Tuning a minibinder against a four helix bundle protein

The target is a four helix bundle protein from Candidatus Roizmanbacteria: MAVNIYKITSYERFKHDFNLKDQLRRSIVSISSNIAEGFGRKNNKEFVHFLRIARGSCSESITQIIIAEEIGYLSRKQRNDFEIELERLNNNIGKFITYLKKPKIINK

The starting design is a 75-residue minibinder: MKSVAEEFREKFLKRVKKELAKRGKEKKEFSEQEYAAILTAFFLVLGDDDIEDLTVEEIVDIAEKALDKYLEEKQ

Predicted structure:
């Protein structure tokens, strides 16, 4: 995902829009960076905290790729492919957050 | 004693190293970027299946698919 975004933002049309290019690249990297940061914490609460930040970066990236397609930097196929992956990632992080927050039922 | 987060970290890392060794790609150290990419792939391949009743070990079984997805994207 991140490598593909870097490749696409290097294309002629996209590479000259430094603001959108930089924003999308930063938000995509922020997803994986925050997942890794939470992973290193060994604490459910902190893991959940960083996973929530990663979800925000997923949502930000979705908005940015929609804009990029609307202004002609991405094809509809490229936008659909990225959006599907980002939505899947966002939803699956949410499932894992719920798993981490589920109370342990030991009194039954 | 261990949190779910701690157990997941220990078991996920152990499984990733094992699966890389099976593929002849064993490494002593992984960069933070490599772990981040493999973890991201894990969430991408988690699927629509409900995980709330799974043990941490059962969730870590997904690591094989995560590694395959990660390696596919490096091509």
């Amino acid at each position: 995902m991140a490598v593909n975004i870097y490749k696409i933002t290097s294309y002629e049309r996209f590479k000259h829009d430094f603001n959108l290019k930089d924003q999308l690249r930063r938000s995509i990297v922020s997803i994986s960076s925050n997942i890794a940061e939470g992973f290193g914490r060994k604490n459910n609460k902190e893991f959940v905290h960083f996973l929530r930040i990663a979800r925000g970066s997923c949502s930000e990236s979705i908005t940015q790729i929609i804009i990029a397609e609307e202004i002609g930097y991405l094809s509809r196929k490229q936008r659909n492919d990225f959006e599907i992956e980002l939505e899947r990632l966002n939803n699956n992080i949410g499932k894992f957050i719920t798993y981490l927050k589920k109370p342990k039922i030991i009194n039954k | 004693m261990k949190s779910v987060a701690e157990e997941f970290r220990e078991k996920f890392l152990k499984r990733v190293k094992k699966e890389l060794a099976k593929r002849g790609k064993e490494k002593k150290e992984f960069s933070e970027q490599e772990y981040a990419a493999i973890l991201t792939a894990f969430f991408l391949v988690l699927g629509d299946d409900d995980i709330e009743d799974l043990t941490v070990e059962e969730i870590v079984d997904i690591a094989e698919k995560a590694l395959d997805k990660y390696l596919e994207e490096k091509q």

The site is mostly helical. The target offers a hydrophobic surface that includes I35, F39, F47, L51, L89, I93, F96 and Y99, alongside polar and charged residues such as K42, E85, N92, K95 and K102. The binder covers it mainly with its first two helices and the loop that follows them.

Every structure and outcome described here is predicted by computer, not measured. Each variant is built on the best design so far, called the template, and compared with it. Mutations are always in the binder, and target residues are marked as such.

Q: What does F8Y+L44A do to the starting design?

A: It ranks far worse, with no reliable bound arrangement. In the template, F8 in helix 1 sits against target F39, F47 and F96, and L44 in helix 2 against target E85 and L89. A hydroxyl in the aromatic cluster could be costly, as could trimming the leucine, but their effects cannot be separated.

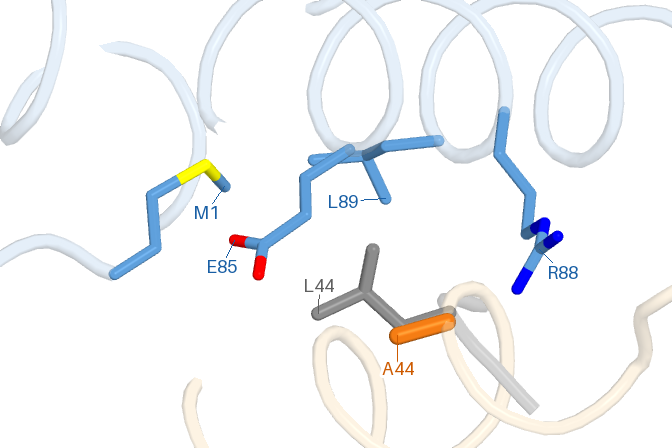
L44A near target M1, E85, R88 and L89, with the old side chain gray, the new one orange and target residues blue. The close-ups each come from a single predicted structure, whose polar contacts are dashed; some don't hold up in repeat predictions, and the text doesn't count them.

Q: How does E32K+E52Q fare?

A: Predicted binding is stronger. E32 in helix 2 has no lasting contact, whereas K32 meets target A36 and forms a salt bridge with target E37. In the loop, Q52 gives up a salt bridge to target K102 but keeps the backbone hydrogen bond. It also rests against target T98 and Y99 and hydrogen-bonds to the backbone of target K95 and Y99. Either change could account for the gain, and both enter the template.

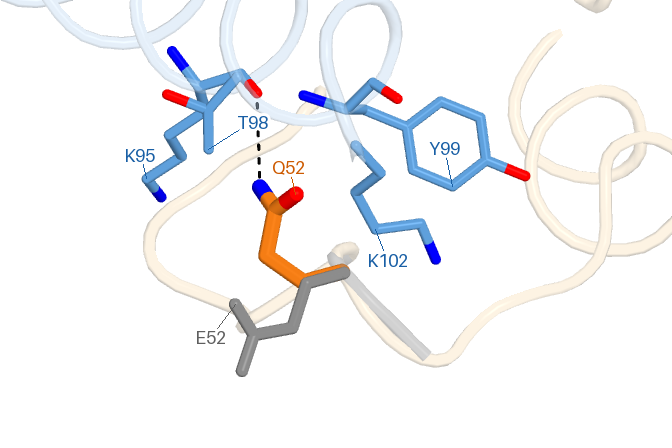
E52Q with target K95, T98, Y99 and K102.

Q: What about K32M+L44E?

A: This variant is predicted to bind more weakly. M32 loses the salt bridge to target E37 and only grazes target A36. E44 replaces leucine's packing with glancing contacts and brings a negative charge near target E85. Both changes plausibly worsen the charge match.

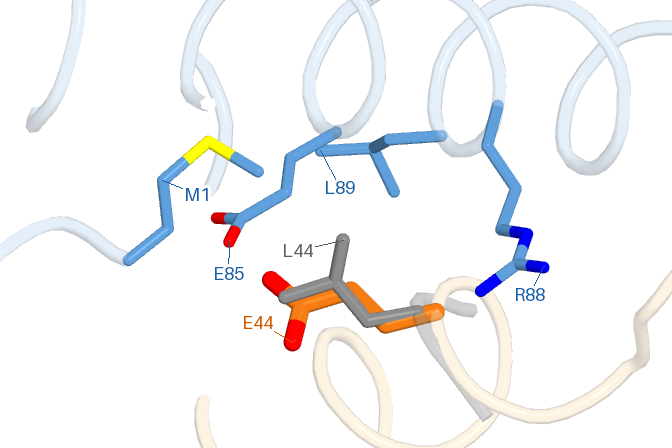
L44E with target M1, E85, R88 and L89.

Q: How does V4I+L44K compare?

A: It ranks about the same, so the template stays. I4 in helix 1 lies against target Y99 and L100, as valine does. K44 exchanges packing against target E85 and L89 for a salt bridge to that glutamate, perhaps an even trade.

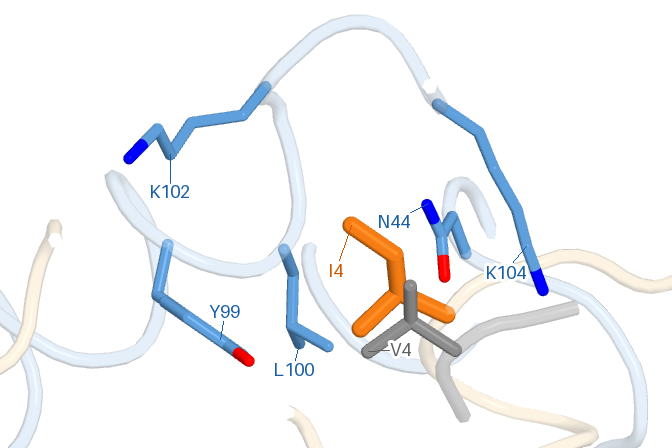
V4I with target N44, Y99 and L100.

Q: What happens with V4I+E19Q+G47T?

A: The design is predicted to bind more tightly, and all three mutations join the template. The contacts do not explain why. I4 keeps the same partners, position 19 in helix 1 has none before or after, and T47 in the loop loses glycine's backbone hydrogen bond to target K95. Binder A5, D49 and I51 also lose contacts with target N43, K95 and F96, respectively.

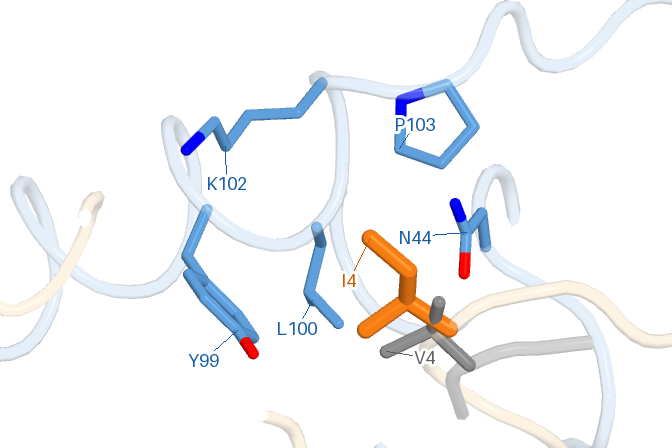
V4I with target Y99, L100, K102 and P103.

Q: Where does K27D+A41G+F43L land?

A: Predicted binding is essentially unchanged, and the template is kept. F43 in helix 2 reaches target I35, L51, L89, I93 and F96. The smaller leucine retains target I35 and F96 and a backbone hydrogen bond to target N92, while binder L44 gains a similar bond, which may compensate. Positions 27 and 41 make no regular contact either way.

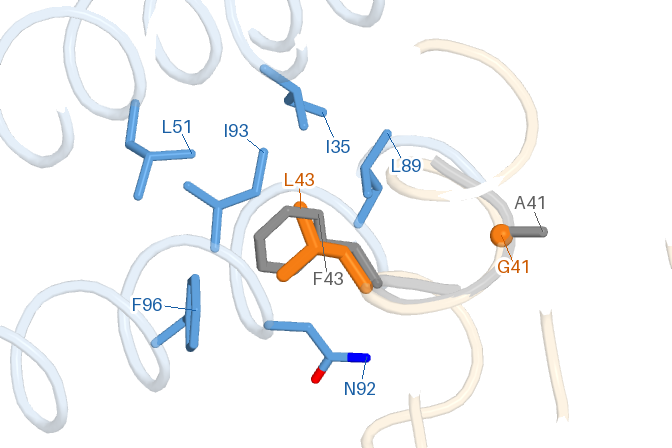
F43L and A41G with target I35, L51, L89, N92, I93 and F96.

Q: What is the effect of F43P+L46Q+D48R?

A: The variant ranks far worse, and its placement on the target is uncertain. Proline removes the ring of F43 and may distort helix 2. In the template's loop, L46 contacts target N92 and D48 forms a salt bridge with target K95, which arginine would tend to repel. Any of these changes could contribute.

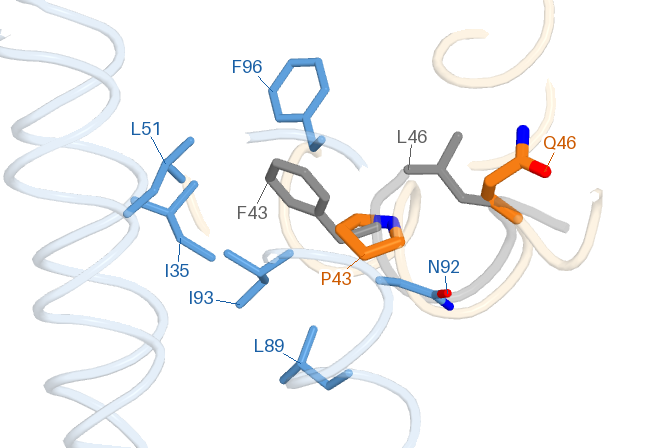
F43P and L46Q with target I35, L89, N92 and F96.

Q: How do the mutations in F43L+L44K behave together?

A: They rank level with the template and are not adopted. L43 again keeps target I35 and F96. This time K44 lies against target M1 and makes a backbone hydrogen bond to target N92, while binder L46 loses its packing there. The earlier salt bridge to target E85 is absent, so it seems not to be a dependable feature of K44.

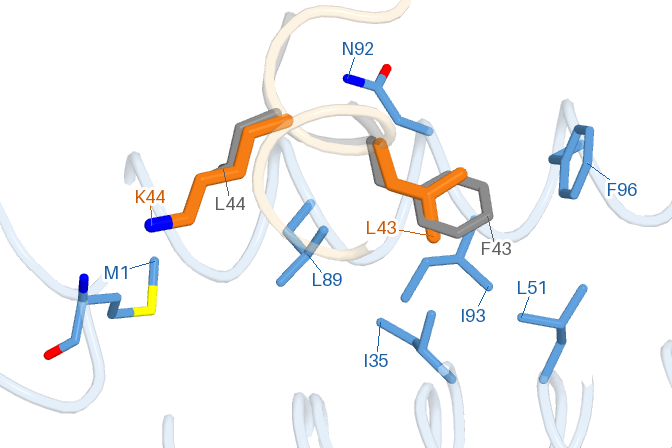
F43L and L44K with target M1, I35, N92 and F96.

Q: What does F43Y+Q52A do?

A: It ranks far worse, and no convincing complex emerges. Tyrosine adds a hydroxyl among the hydrophobic partners of F43, where it may struggle to find a hydrogen bond. Alanine removes the amide that links Q52 to the backbone of target K95 and Y99. Either could be responsible.

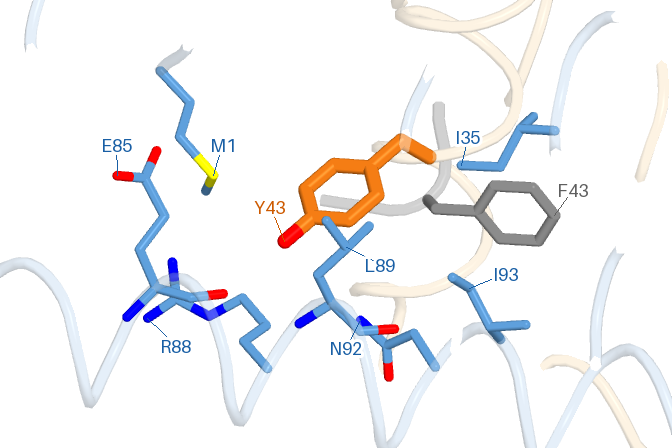
F43Y, laid onto the earlier design's pose, with target I35, L89, N92 and I93.

Q: And M1W+L46E+D53Y?

A: Predicted binding is weaker, despite new contacts. W1 meets target K104, E46 trades target N92 for a salt bridge with target R88, and binder I51 regains target F96. However, Y53 loses a faint contact with target K102, binder K32 leaves target A36, and binder Q52 loses its hydrogen bond to the backbone of target Y99. These losses may outweigh the gains.

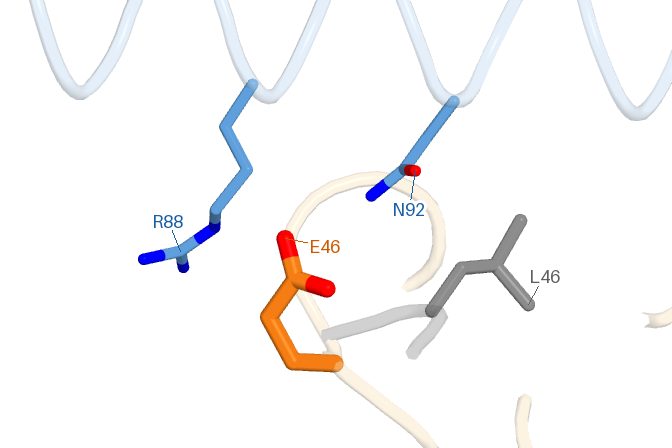
L46E with target R88 and N92.

Q: How does I4L+T40A turn out?

A: It is predicted to bind more weakly. L4 still covers target Y99 and L100. In helix 2, T40 sits against target L89, whereas the smaller alanine only brushes target I35 and L89. Looser packing is a likely cause, though leucine's different shape at position 4 may matter too.

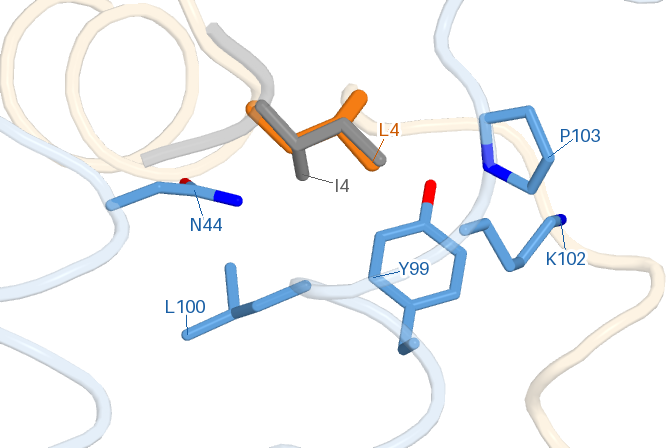
I4L with target N44, Y99 and L100.

Q: What comes of R9E+I51P?

A: This pair ranks far worse, leaving no trustworthy bound structure. In the template, R9 in helix 1 lies along target F39 and hydrogen-bonds to its backbone, while I51 leans on target K95. Glutamate lacks arginine's reach and hydrogen bond donors, and proline may reshape the loop, so both are suspects.

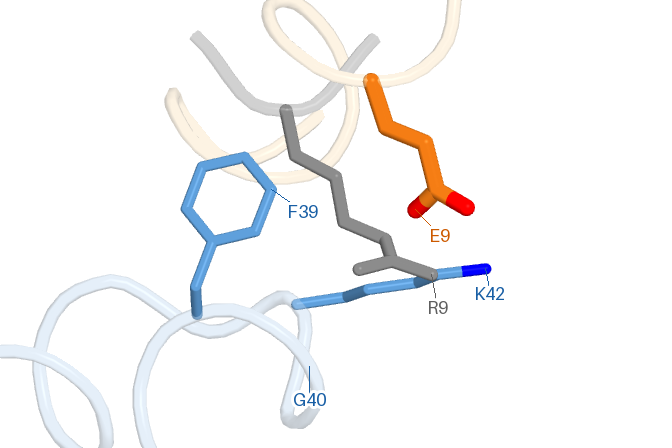
R9E with target F39, G40 and K42.

Q: How does R9W+L46T+D48V fare?

A: Predicted binding is much weaker. W9 still touches target F39 but loses the hydrogen bond to its backbone. T46 keeps a backbone hydrogen bond to target N92 without leucine's packing, and V48 cannot form the salt bridge to target K95. Together, these suggest that hydrophobic bulk is a poor substitute for the polar links here.

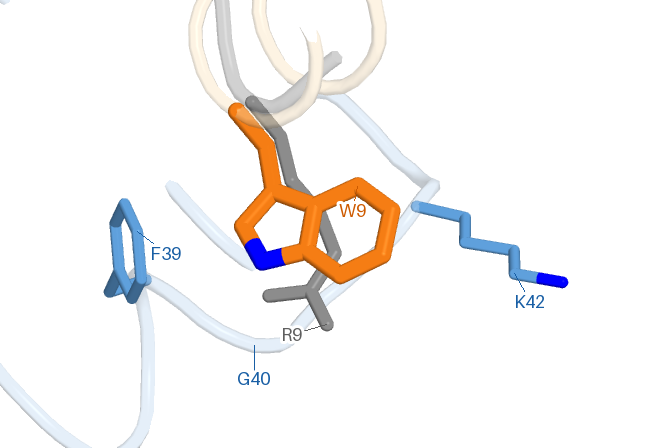
R9W with target F39, G40 and K42.

Q: What about M1N+L13I+F43I?

A: The ranking hardly moves, and the template stands. Position 1 stays free of the target, and I13 in helix 1 still meets target F39. I43 loses target L51 and F96 but fits against target I35, L89, N92 and I93. Binder L44 gains backbone hydrogen bonds to target R88 and N92, while binder V56 loses its packing against target Y99. Position 43 again appears to tolerate a branched hydrophobic side chain.

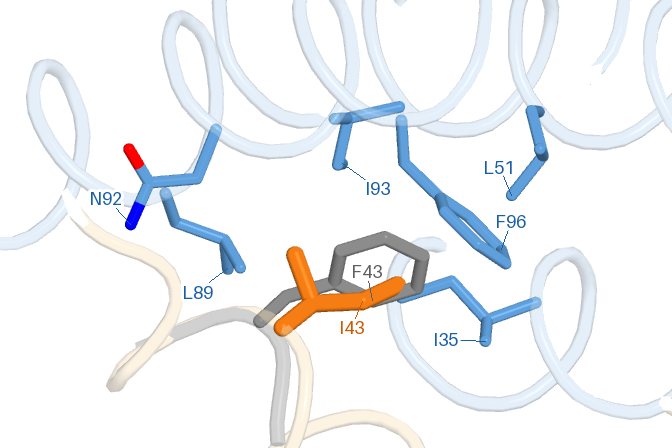
F43I with target I35, L51, L89, N92, I93 and F96.

Q: Where does E6V+L13F+L54E land?

A: It ranks far worse, which the contacts do not explain. V6 still meets target K42, F13 meets target F39, and E54 in the loop keeps its backbone hydrogen bond to target Y99. Binder I51 even gains target F96 and Y99. Keeping the same partners evidently does not guarantee the same predicted affinity.

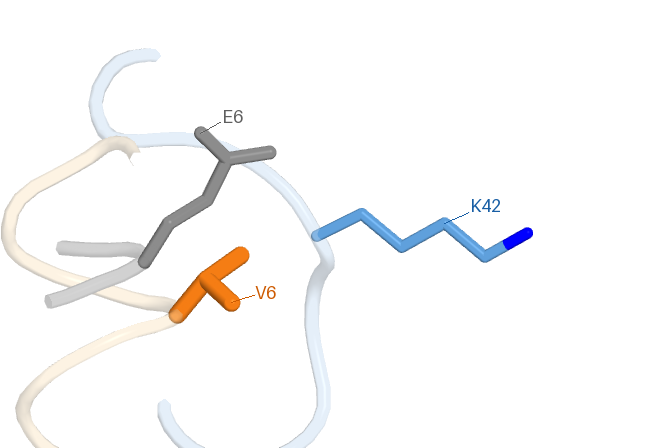
E6V with target K42.

Q: What happens with E6Q+A36M+L39M?

A: The variant is predicted to bind more weakly. Q6 only skims target K42, although binder A5 regains target N43. In helix 2, M36 extends alanine's contact with target S32 to target S33 and A36, and M39 keeps target I35 and F39. Losing a negative charge beside the lysine, or crowding the small target residues, might explain the decline.

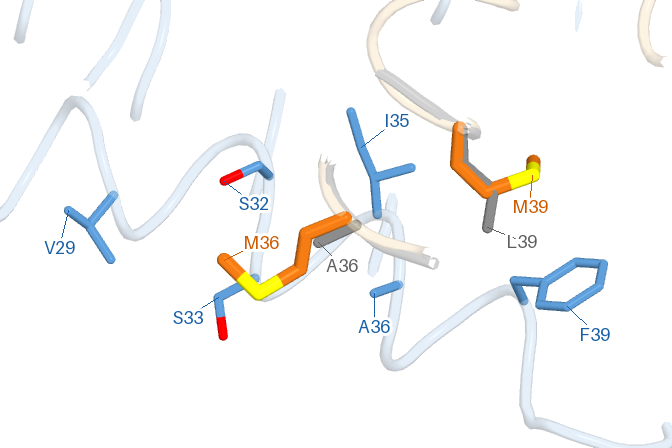
A36M and L39M with target S32, S33, I35, A36 and F39.

The best design carries V4I+E19Q+E32K+G47T+E52Q and ranks far better than the start: MKSIAEEFREKFLKRVKKQLAKRGKEKKEFSKQEYAAILTAFFLVLTDDDIQDLTVEEIVDIAEKALDKYLEEKQ

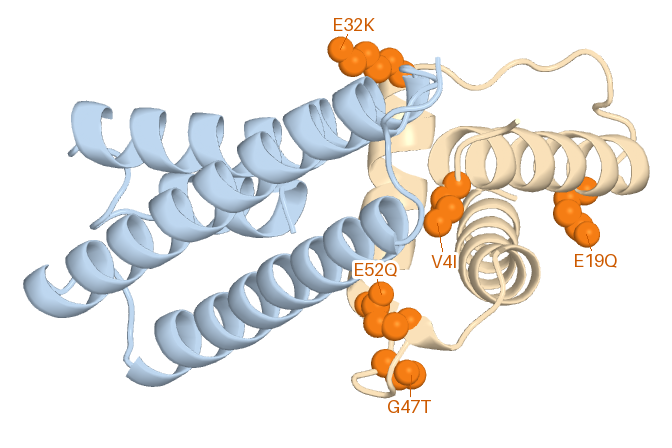
The final complex, with the target pale blue, the binder pale orange and side chains that differ from the start as orange spheres.

The predictions favor a hydrophobic binder face edged with polar links. Binder F8, F12, L13, Y35 and L39 gather around target F39, while binder F8, F42 and F43 cover target F96, and binder I4, V56 and I59 meet target Y99. Position 43 suits a sizeable nonpolar side chain, with phenylalanine, leucine and isoleucine variants ranking alike. Position 44 accepts leucine or lysine.

At the edges, the favored design pairs binder K32 with target E37 and binder D48 with target K95. It uses arginine at 9 and glutamine at 52 to hydrogen-bond to the target backbone, and keeps binder T40 against target L89 and binder L46 against target N92.

The predictions argue against tyrosine at 8 or 43, proline at 43 or 51, alanine at 40 or 44, glutamate at 44, replacing E6 or L46, and removing those polar links. Each of these changes comes with other mutations, so the individual warnings remain inferences.